# Side-chain changes in a minibinder against a DUF952 protein

The surface covered by this minibinder combines a short helix, strand edges and neighbouring loops of a DUF952 domain-containing protein from Euzebya. It offers acidic side chains, exposed backbone and a patch of nonpolar and aromatic residues. All structures and effects on binding described here are computed, not measured.

Target sequence: MTAGPVIVHVIGRDEWAAVADVLAPASLEVEGFVHCADPDQVAGVIERYYADRDDLLLLQIDVGRVEAPIVREDTTGRGEAFPHVYGPIPRAAVVDVTPA

Starting binder sequence: RIWEPEVLFEMKVKTLKEARKLRKKLAKALEPYDREGILYDVPVFRNPNGEVMVRIMKFRLLQ

Modelled complex:
């Protein structure tokens, strides 16, 4: 029993295969942050945003290994705040990878 | 690490293209003000009304 808190990032298989030392999705450049979800939000995220995809992976990210600011924000106004990571995430912070 | 966020400023921008351009300019202008325990960033997002927003954020490290 050694788990610290985790957050989850949804990523395509091909995109994950291209990640080397640092996870820096396009949103980091375009929007300024990486989109993540708490574990209990993942099912809703898949259903709402990714229902037509069958190539997705769930990255479990150890919050303790993330140095960038993590801010829970409700930018869509739906009453649900999601963790946004304001910087690149070390590959070493990804502690598990599972199919969505 | 635990960071305290603060929204310093936000504005509506007509297009995502203009918002990205403004984000790059502002982030570059703010870069020299980053220091130990203080970071600035300039996120772009759509608000609930579908409007494109640019926000200036300050993060203060809590220790």
């Amino acid at each position: 029993m050694t788990a610290g808190p985790v957050i989850v990032h949804v990523i395509g298989r091909d995109e994950w295969a291209a990640v080397a030392d640092v996870l820096a999705p396009a949103s980091l450049e375009v929007e300024g942050f990486v989109h993540c979800a708490d574990p209990d939000q993942v099912a809703g995220v898949i259903e709402r945003y990714y229902a037509d995809r069958d190539d997705l992976l769930l990255l479990q990210i150890d919050v303790g290994r993330v140095e960038a600011p993590i801010v829970r924000e409700d930018t869509t106004g739906r009453g649900e705040a999601f963790p946004h990571v304001y910087g690149p995430i070390p590959r070493a912070a990804v502690v598990d990878v599972t199919p969505a | 690490r635990i960071w305290e966020p603060e929204v310093l400023f936000e504005m509506k921008v007509k297009t995502l293209k203009e918002a990205r351009k403004l984000r790059k300019k502002l982030a570059k202008a703010l870069e020299p003000y980053d220091r130990e325990g203080i970071l600035y960033d300039v996120p772009v997002f759509r608000n609930p009304n579908g409007e494109v927003m640019v926000r200036i954020m300050k993060f203060r490290l809590l220790q």

The binder's first helix meets the target at Leu28 to Glu31. Its strands and loops cover the target's patch of Pro69, Val71 and Tyr86 and reach the loop at Thr75 to Gly77. Every change is made in the binder, and each variant is compared with the baseline, the best design up to that point.

## The threonine loop, helix and nonpolar patch

Aspartate in place of Asn47 is predicted to be harmless. Both side chains only graze target Thr75, so the added charge has little to act on. Asn47 stays.

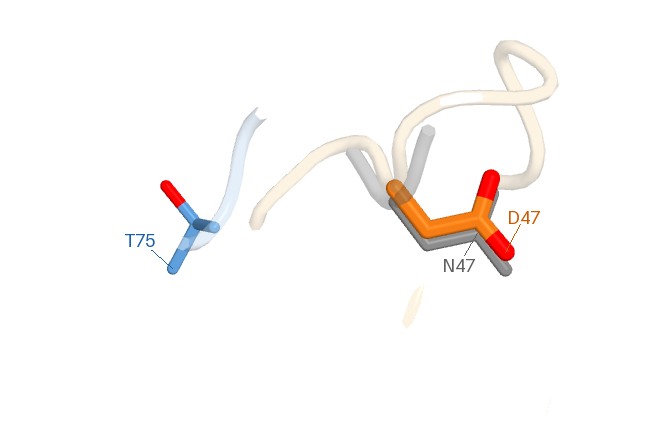
Aspartate in place of Asn47 near Thr75, with the old side chain gray, the new one orange and target residues blue. Here and below, any dashes link polar atoms that lie close in one sampled model; the text follows the consensus of the predictions, so the two can differ.

Tyrosine in place of Arg20 is predicted to be very harmful. The arginine lies against target Val30, whereas the variant has no reliable binding pose. A rigid ring may fit poorly where a flexible chain can adapt.

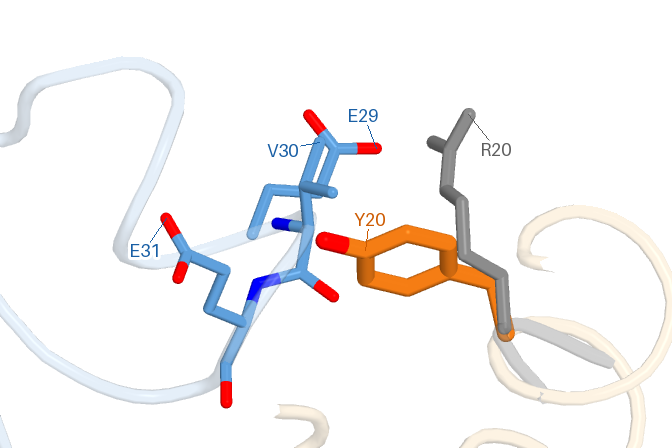
Tyrosine in place of Arg20, overlaid on the baseline pose near target Glu29, Val30 and Glu31.

With threonine in place of Phe45, the prediction is a harmless change. The smaller residue still packs against target Thr75, although binder Pro48 loses touch with target Thr76. The ring appears dispensable here, but removing it gains nothing, and Phe45 remains.

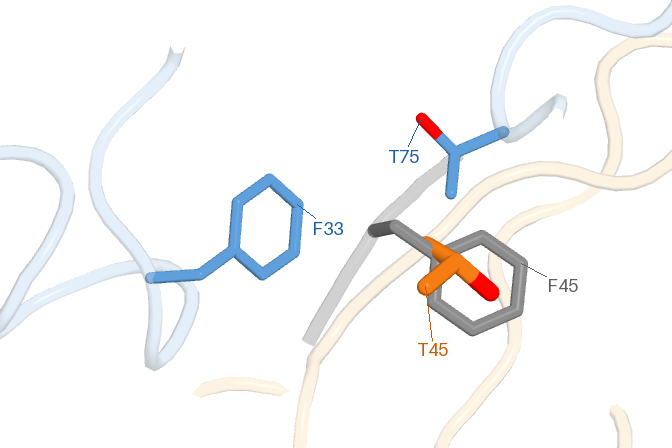
Threonine in place of Phe45, with target Phe33 and Thr75.

Glutamate in place of Pro48 is expected to be very harmful. Proline rests on target Thr76 and Gly77, and without it this variant finds no convincing placement. A longer, charged side chain may be hard to accommodate so close to the target loop.

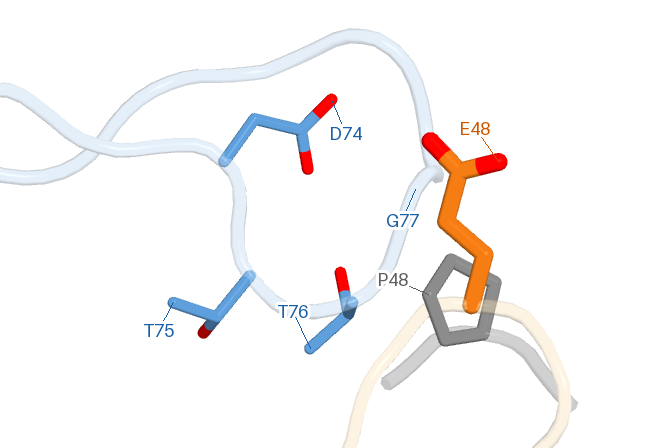
Glutamate in place of Pro48, overlaid on the baseline pose beside target Asp74 to Gly77.

Methionine in place of Phe59 is predicted to do severe harm. Phenylalanine spans target Pro69, Val71 and Tyr86. Methionine misses Val71, and binder Trp3 loses its hydrogen bond to the backbone of target Glu67. These losses alone may not explain so large a penalty.

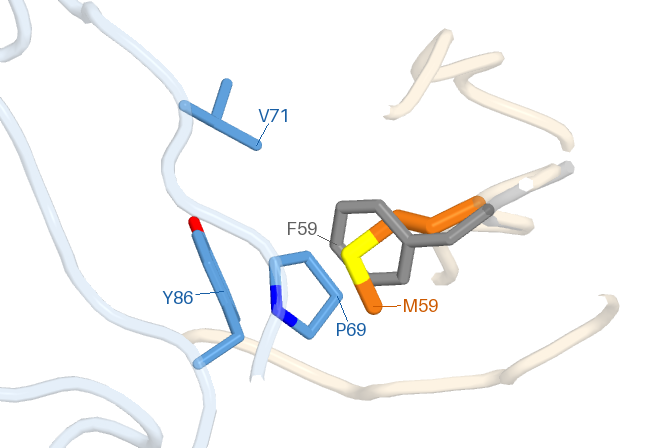
Methionine in place of Phe59, with target Pro69, Val71 and Tyr86.

Glutamate in place of Pro43 is also very harmful in the prediction. Proline sits against the rings of target Phe33 and Tyr86, while the variant cannot be placed with confidence. A carboxylate probably suits this aromatic site poorly, particularly with acidic target residues nearby.

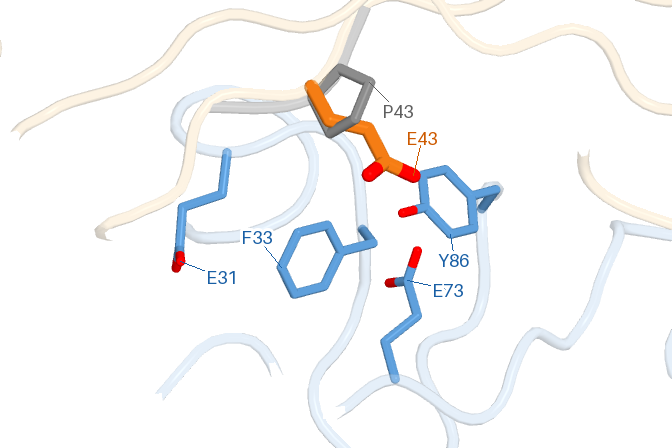
Glutamate in place of Pro43, overlaid on the baseline pose among target Glu31, Phe33, Glu73 and Tyr86.

Histidine in place of Asn47 is predicted to be helpful. Where asparagine only brushes target Thr75, histidine packs against it and hydrogen-bonds to its backbone. Binder Phe45 gains contact with target Phe33 and Glu73, though binder Pro48 leaves target Gly77. A polar ring plausibly supplies both the reach and the surface this loop needs. The variant becomes the baseline.

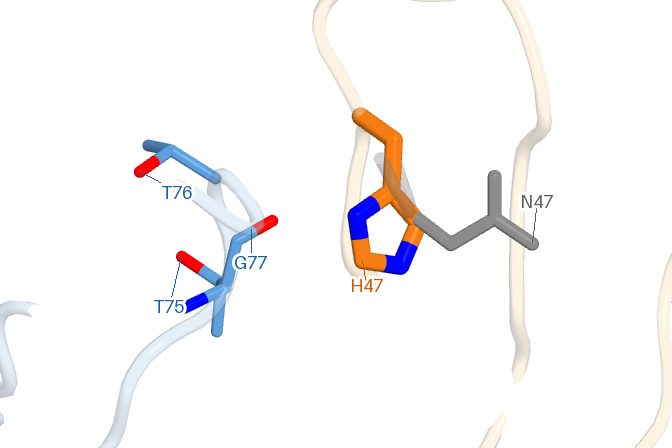
Histidine in place of Asn47, with target Thr75, Thr76 and Gly77.

## The helix backbone and the surroundings of Tyr86

Lysine in place of Arg23, together with serine in place of Phe59, is predicted to be very harmful. In the baseline, Arg23 hydrogen-bonds to the backbone of target Leu28 and Glu29 and packs against Glu31, while Phe59 covers the nonpolar patch. The variant has no dependable pose, and either change could be responsible.

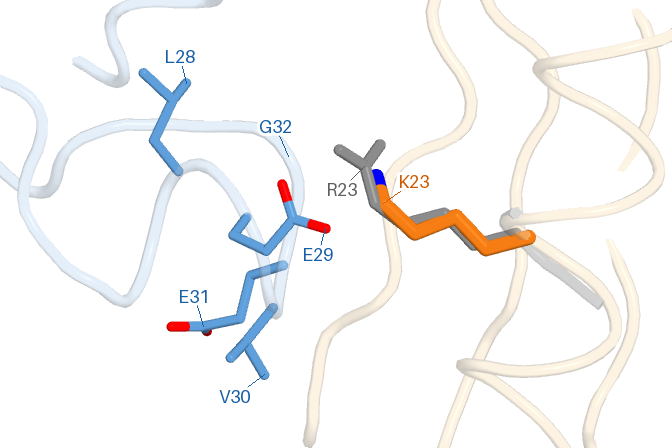
Lysine in place of Arg23, overlaid on the baseline pose along target Leu28 to Gly32.

Arginine in place of Asp41 and alanine in place of Arg46 are together predicted to be helpful. Arg41 keeps the packing against target Tyr86 and adds a hydrogen bond to its backbone. Ala46 gives up only a marginal contact with target Thr75. Elsewhere, binder His47 packs against target Thr76 and bonds to its backbone, and binder Arg23 gains target Gly32 but loses its bond to Leu28. Binder Pro5 leaves target Val71. The long arginine donor at position 41 may contribute, but neither change is tested alone. Both enter the baseline.

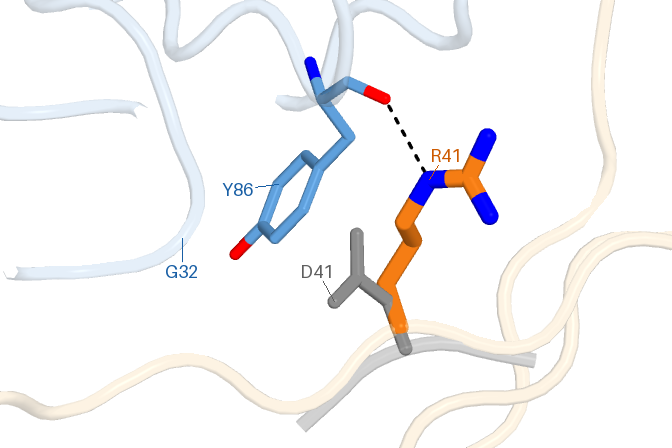
Arginine in place of Asp41, with target Gly32 and Tyr86.

A variant with tyrosine in place of both Arg1 and Arg23 is expected to be very harmful to binding. Tyr1 still packs against target Glu67, but a hydrogen bond replaces the baseline's salt bridge. Tyr23 keeps the bond to the target Glu29 backbone yet no longer covers Glu31 and Gly32. Lost positive charge and lost packing may both matter.

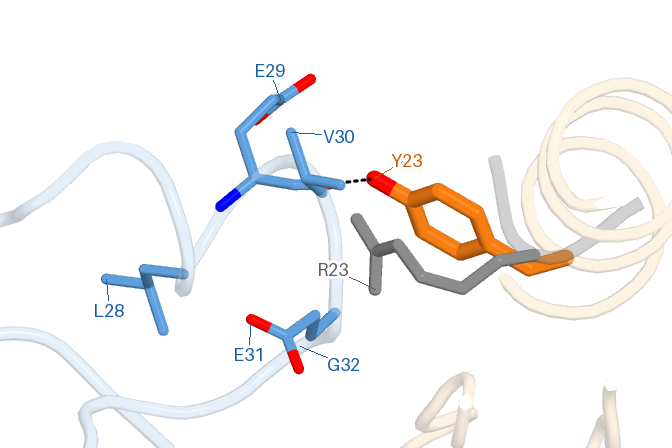
Tyrosine in place of Arg23, with target Leu28 to Gly32.

Glutamate in place of Arg20, combined with isoleucine in place of Phe59, is predicted to be harmless. Glu20 still rests on target Val30, and Ile59 reaches Pro69, Val71 and Tyr86. Binder Pro5, Leu16 and Lys24 gain contacts with target Val71, Val30 and Glu29, respectively, perhaps offsetting the loss of binder Arg1 and Trp3 interactions with target Glu67. In this pairing, position 20 needs no positive charge and position 59 no ring. The baseline is unchanged.

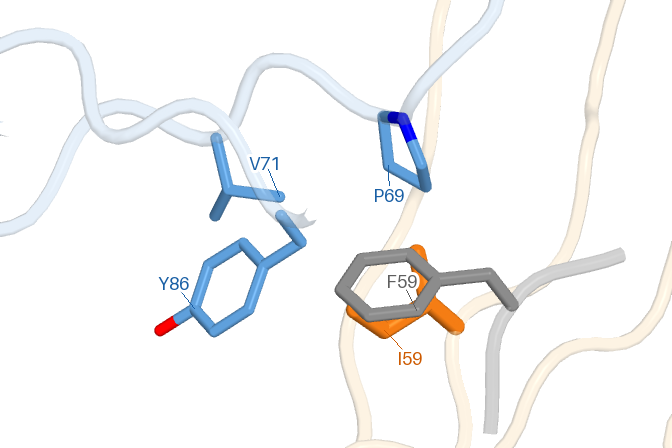
Isoleucine in place of Phe59, with target Pro69, Val71 and Tyr86.

Severe harm is predicted for glutamate in place of Arg1 with isoleucine in place of Arg23. Glu1 scarcely meets target Glu67, as might be expected of like charges. Ile23 has no side-chain donor and only skims target Glu29 and Val30. The salt bridge from binder Arg55 to target Glu73 also disappears. The penalty cannot be divided between the changes.

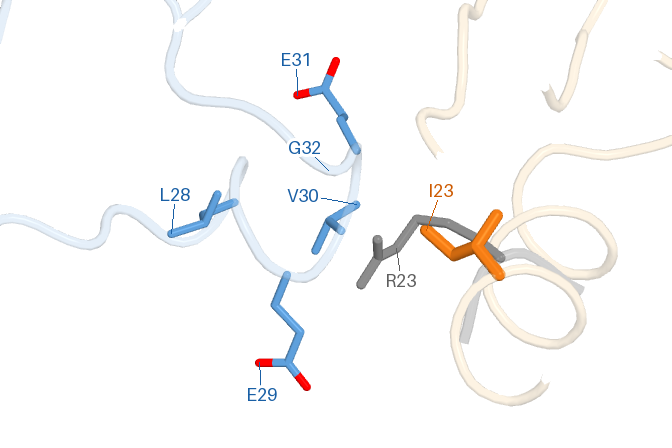
Isoleucine in place of Arg23, with target Leu28 to Gly32.

Tyrosine in place of Arg41 is predicted to be very harmful. It preserves both the packing and the backbone hydrogen bond at target Tyr86 and adds contact with Gly87. Binder Arg23 regains its bond to target Leu28, while binder Met57 loses contact with target Tyr86. These small shifts do not readily explain the outcome.

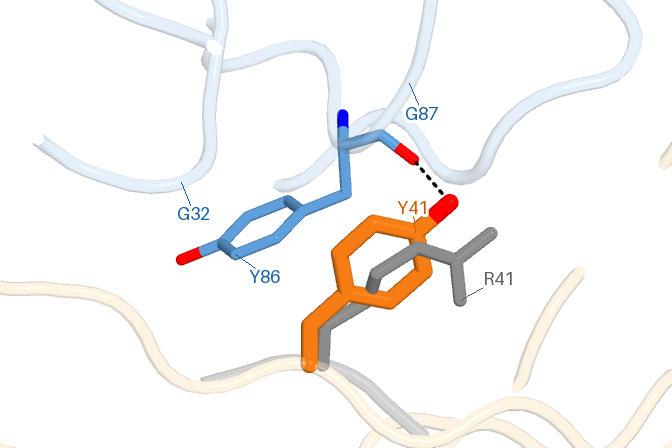
Tyrosine in place of Arg41, with target Gly32, Tyr86 and Gly87.

## The edges of the interface and the nonpolar patch

Isoleucine in place of Trp3 is predicted to be harmful. It still packs against target Pro69 but, lacking the indole NH, cannot bond to the Glu67 backbone. Binder Arg1 also leaves target Glu67, and binder Arg55 loses its salt bridge to target Glu73. The broad ring may help to seat this edge of the binder.

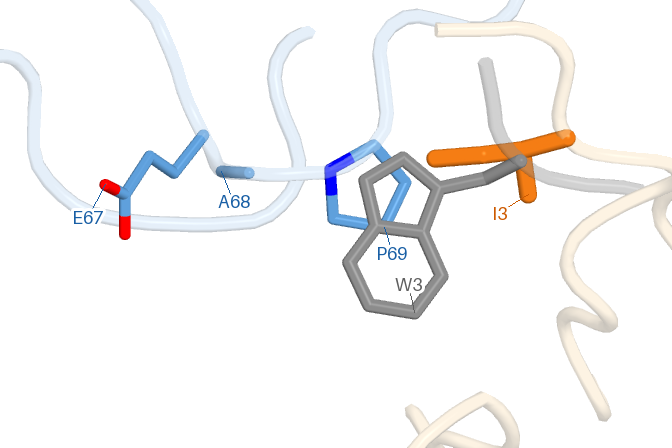
Isoleucine in place of Trp3, with target Glu67, Ala68 and Pro69.

Alanine in place of Pro48 comes out as harmless in the prediction. Packing against target Thr76 gives way to a hydrogen bond between the two backbones, and binder His47 gains contact with target Gly77. Given the glutamate variant, a small, uncharged residue seems to matter more than proline itself. Pro48 is retained.

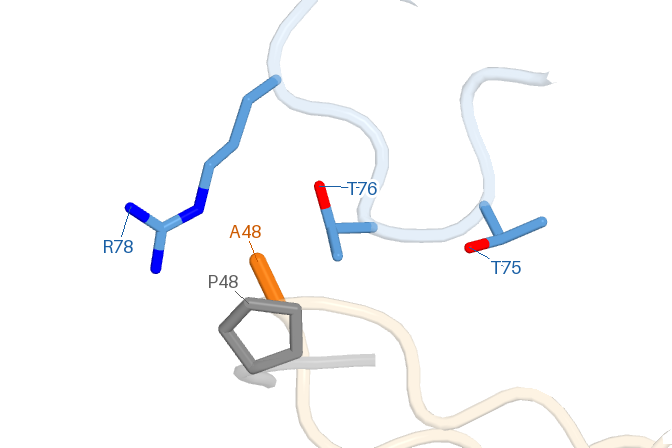
Alanine in place of Pro48, with target Thr75, Thr76 and Arg78.

Valine in place of Phe59 is predicted to be harmless. Of the nonpolar patch it touches only target Pro69, while binder Pro5 picks up target Val71. Binder Arg1 and Trp3 lose their interactions with target Glu67. Valine thus tolerates losses like those seen with methionine, whose penalty remains unexplained. Phe59 stays.

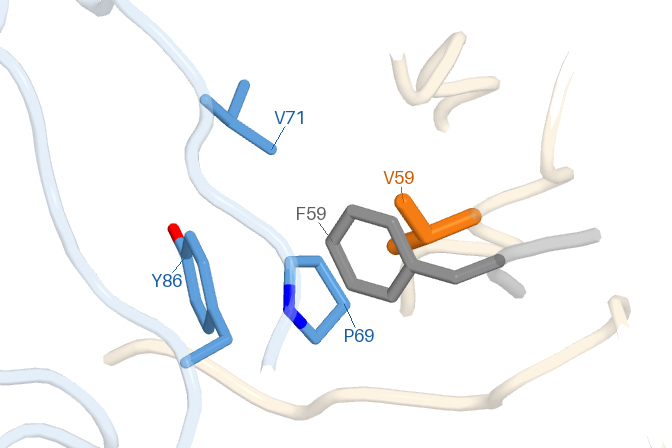
Valine in place of Phe59, with target Pro69, Val71 and Tyr86.

No harm or benefit is predicted from serine in place of Arg55. The salt bridge to target Glu73 is lost, and serine makes no lasting target contact. The bridge therefore seems to contribute little, although the baseline keeps Arg55.

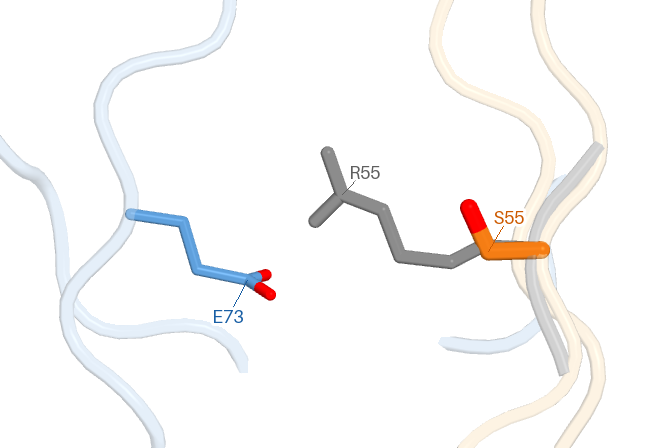
Serine in place of Arg55, with target Glu73.

Asparagine in place of Arg23 is predicted to be harmful. Arginine bonds to the target Glu29 backbone and lies across Glu31 and Gly32, whereas the shorter asparagine just grazes Glu29. This isolated change suggests that arginine's reach and broad, charged tip matter here.

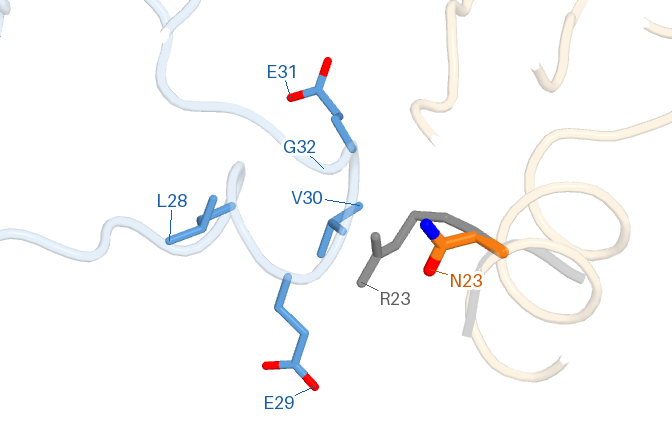
Asparagine in place of Arg23, with target Leu28 to Gly32.

## What the target surface favors

The best design carries Arg41, Ala46 and His47. It has a confidently modelled interface and is predicted to bind far better than the starting design.

Final binder sequence: RIWEPEVLFEMKVKTLKEARKLRKKLAKALEPYDREGILYRVPVFAHPNGEVMVRIMKFRLLQ

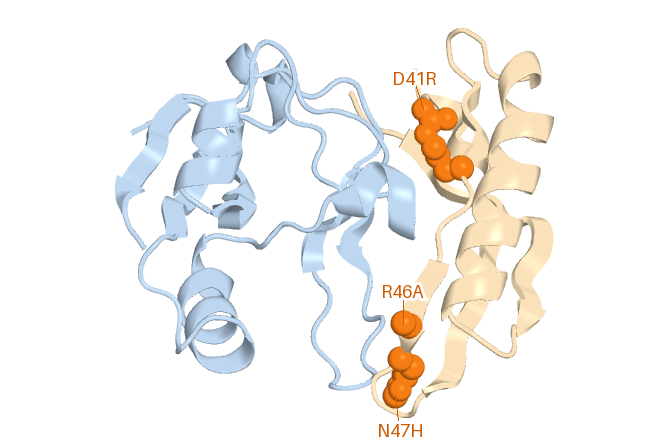
The final complex, with the target pale blue, the binder pale orange and side chains that differ from the start as orange spheres.

The predictions favor binder side chains that both pack against the target and hydrogen-bond to its backbone: Trp3 at Glu67 and Pro69, Arg23 at Glu29 to Gly32, Arg41 (introduced with Ala46) at Tyr86, and His47 at the threonine loop. Between them, binder Pro43 covers target Phe33 and Tyr86, and binder Val44 pairs its backbone with that of target Glu31.

Binder position 59 accepts phenylalanine or valine, and isoleucine at least alongside Glu20. Position 48 suits a small, uncharged residue, while the Phe45 ring and the Arg55 salt bridge appear optional. The predictions argue against glutamate at binder positions 43 and 48, tyrosine at 20 and 41, methionine at 59, and giving up Trp3 or Arg23.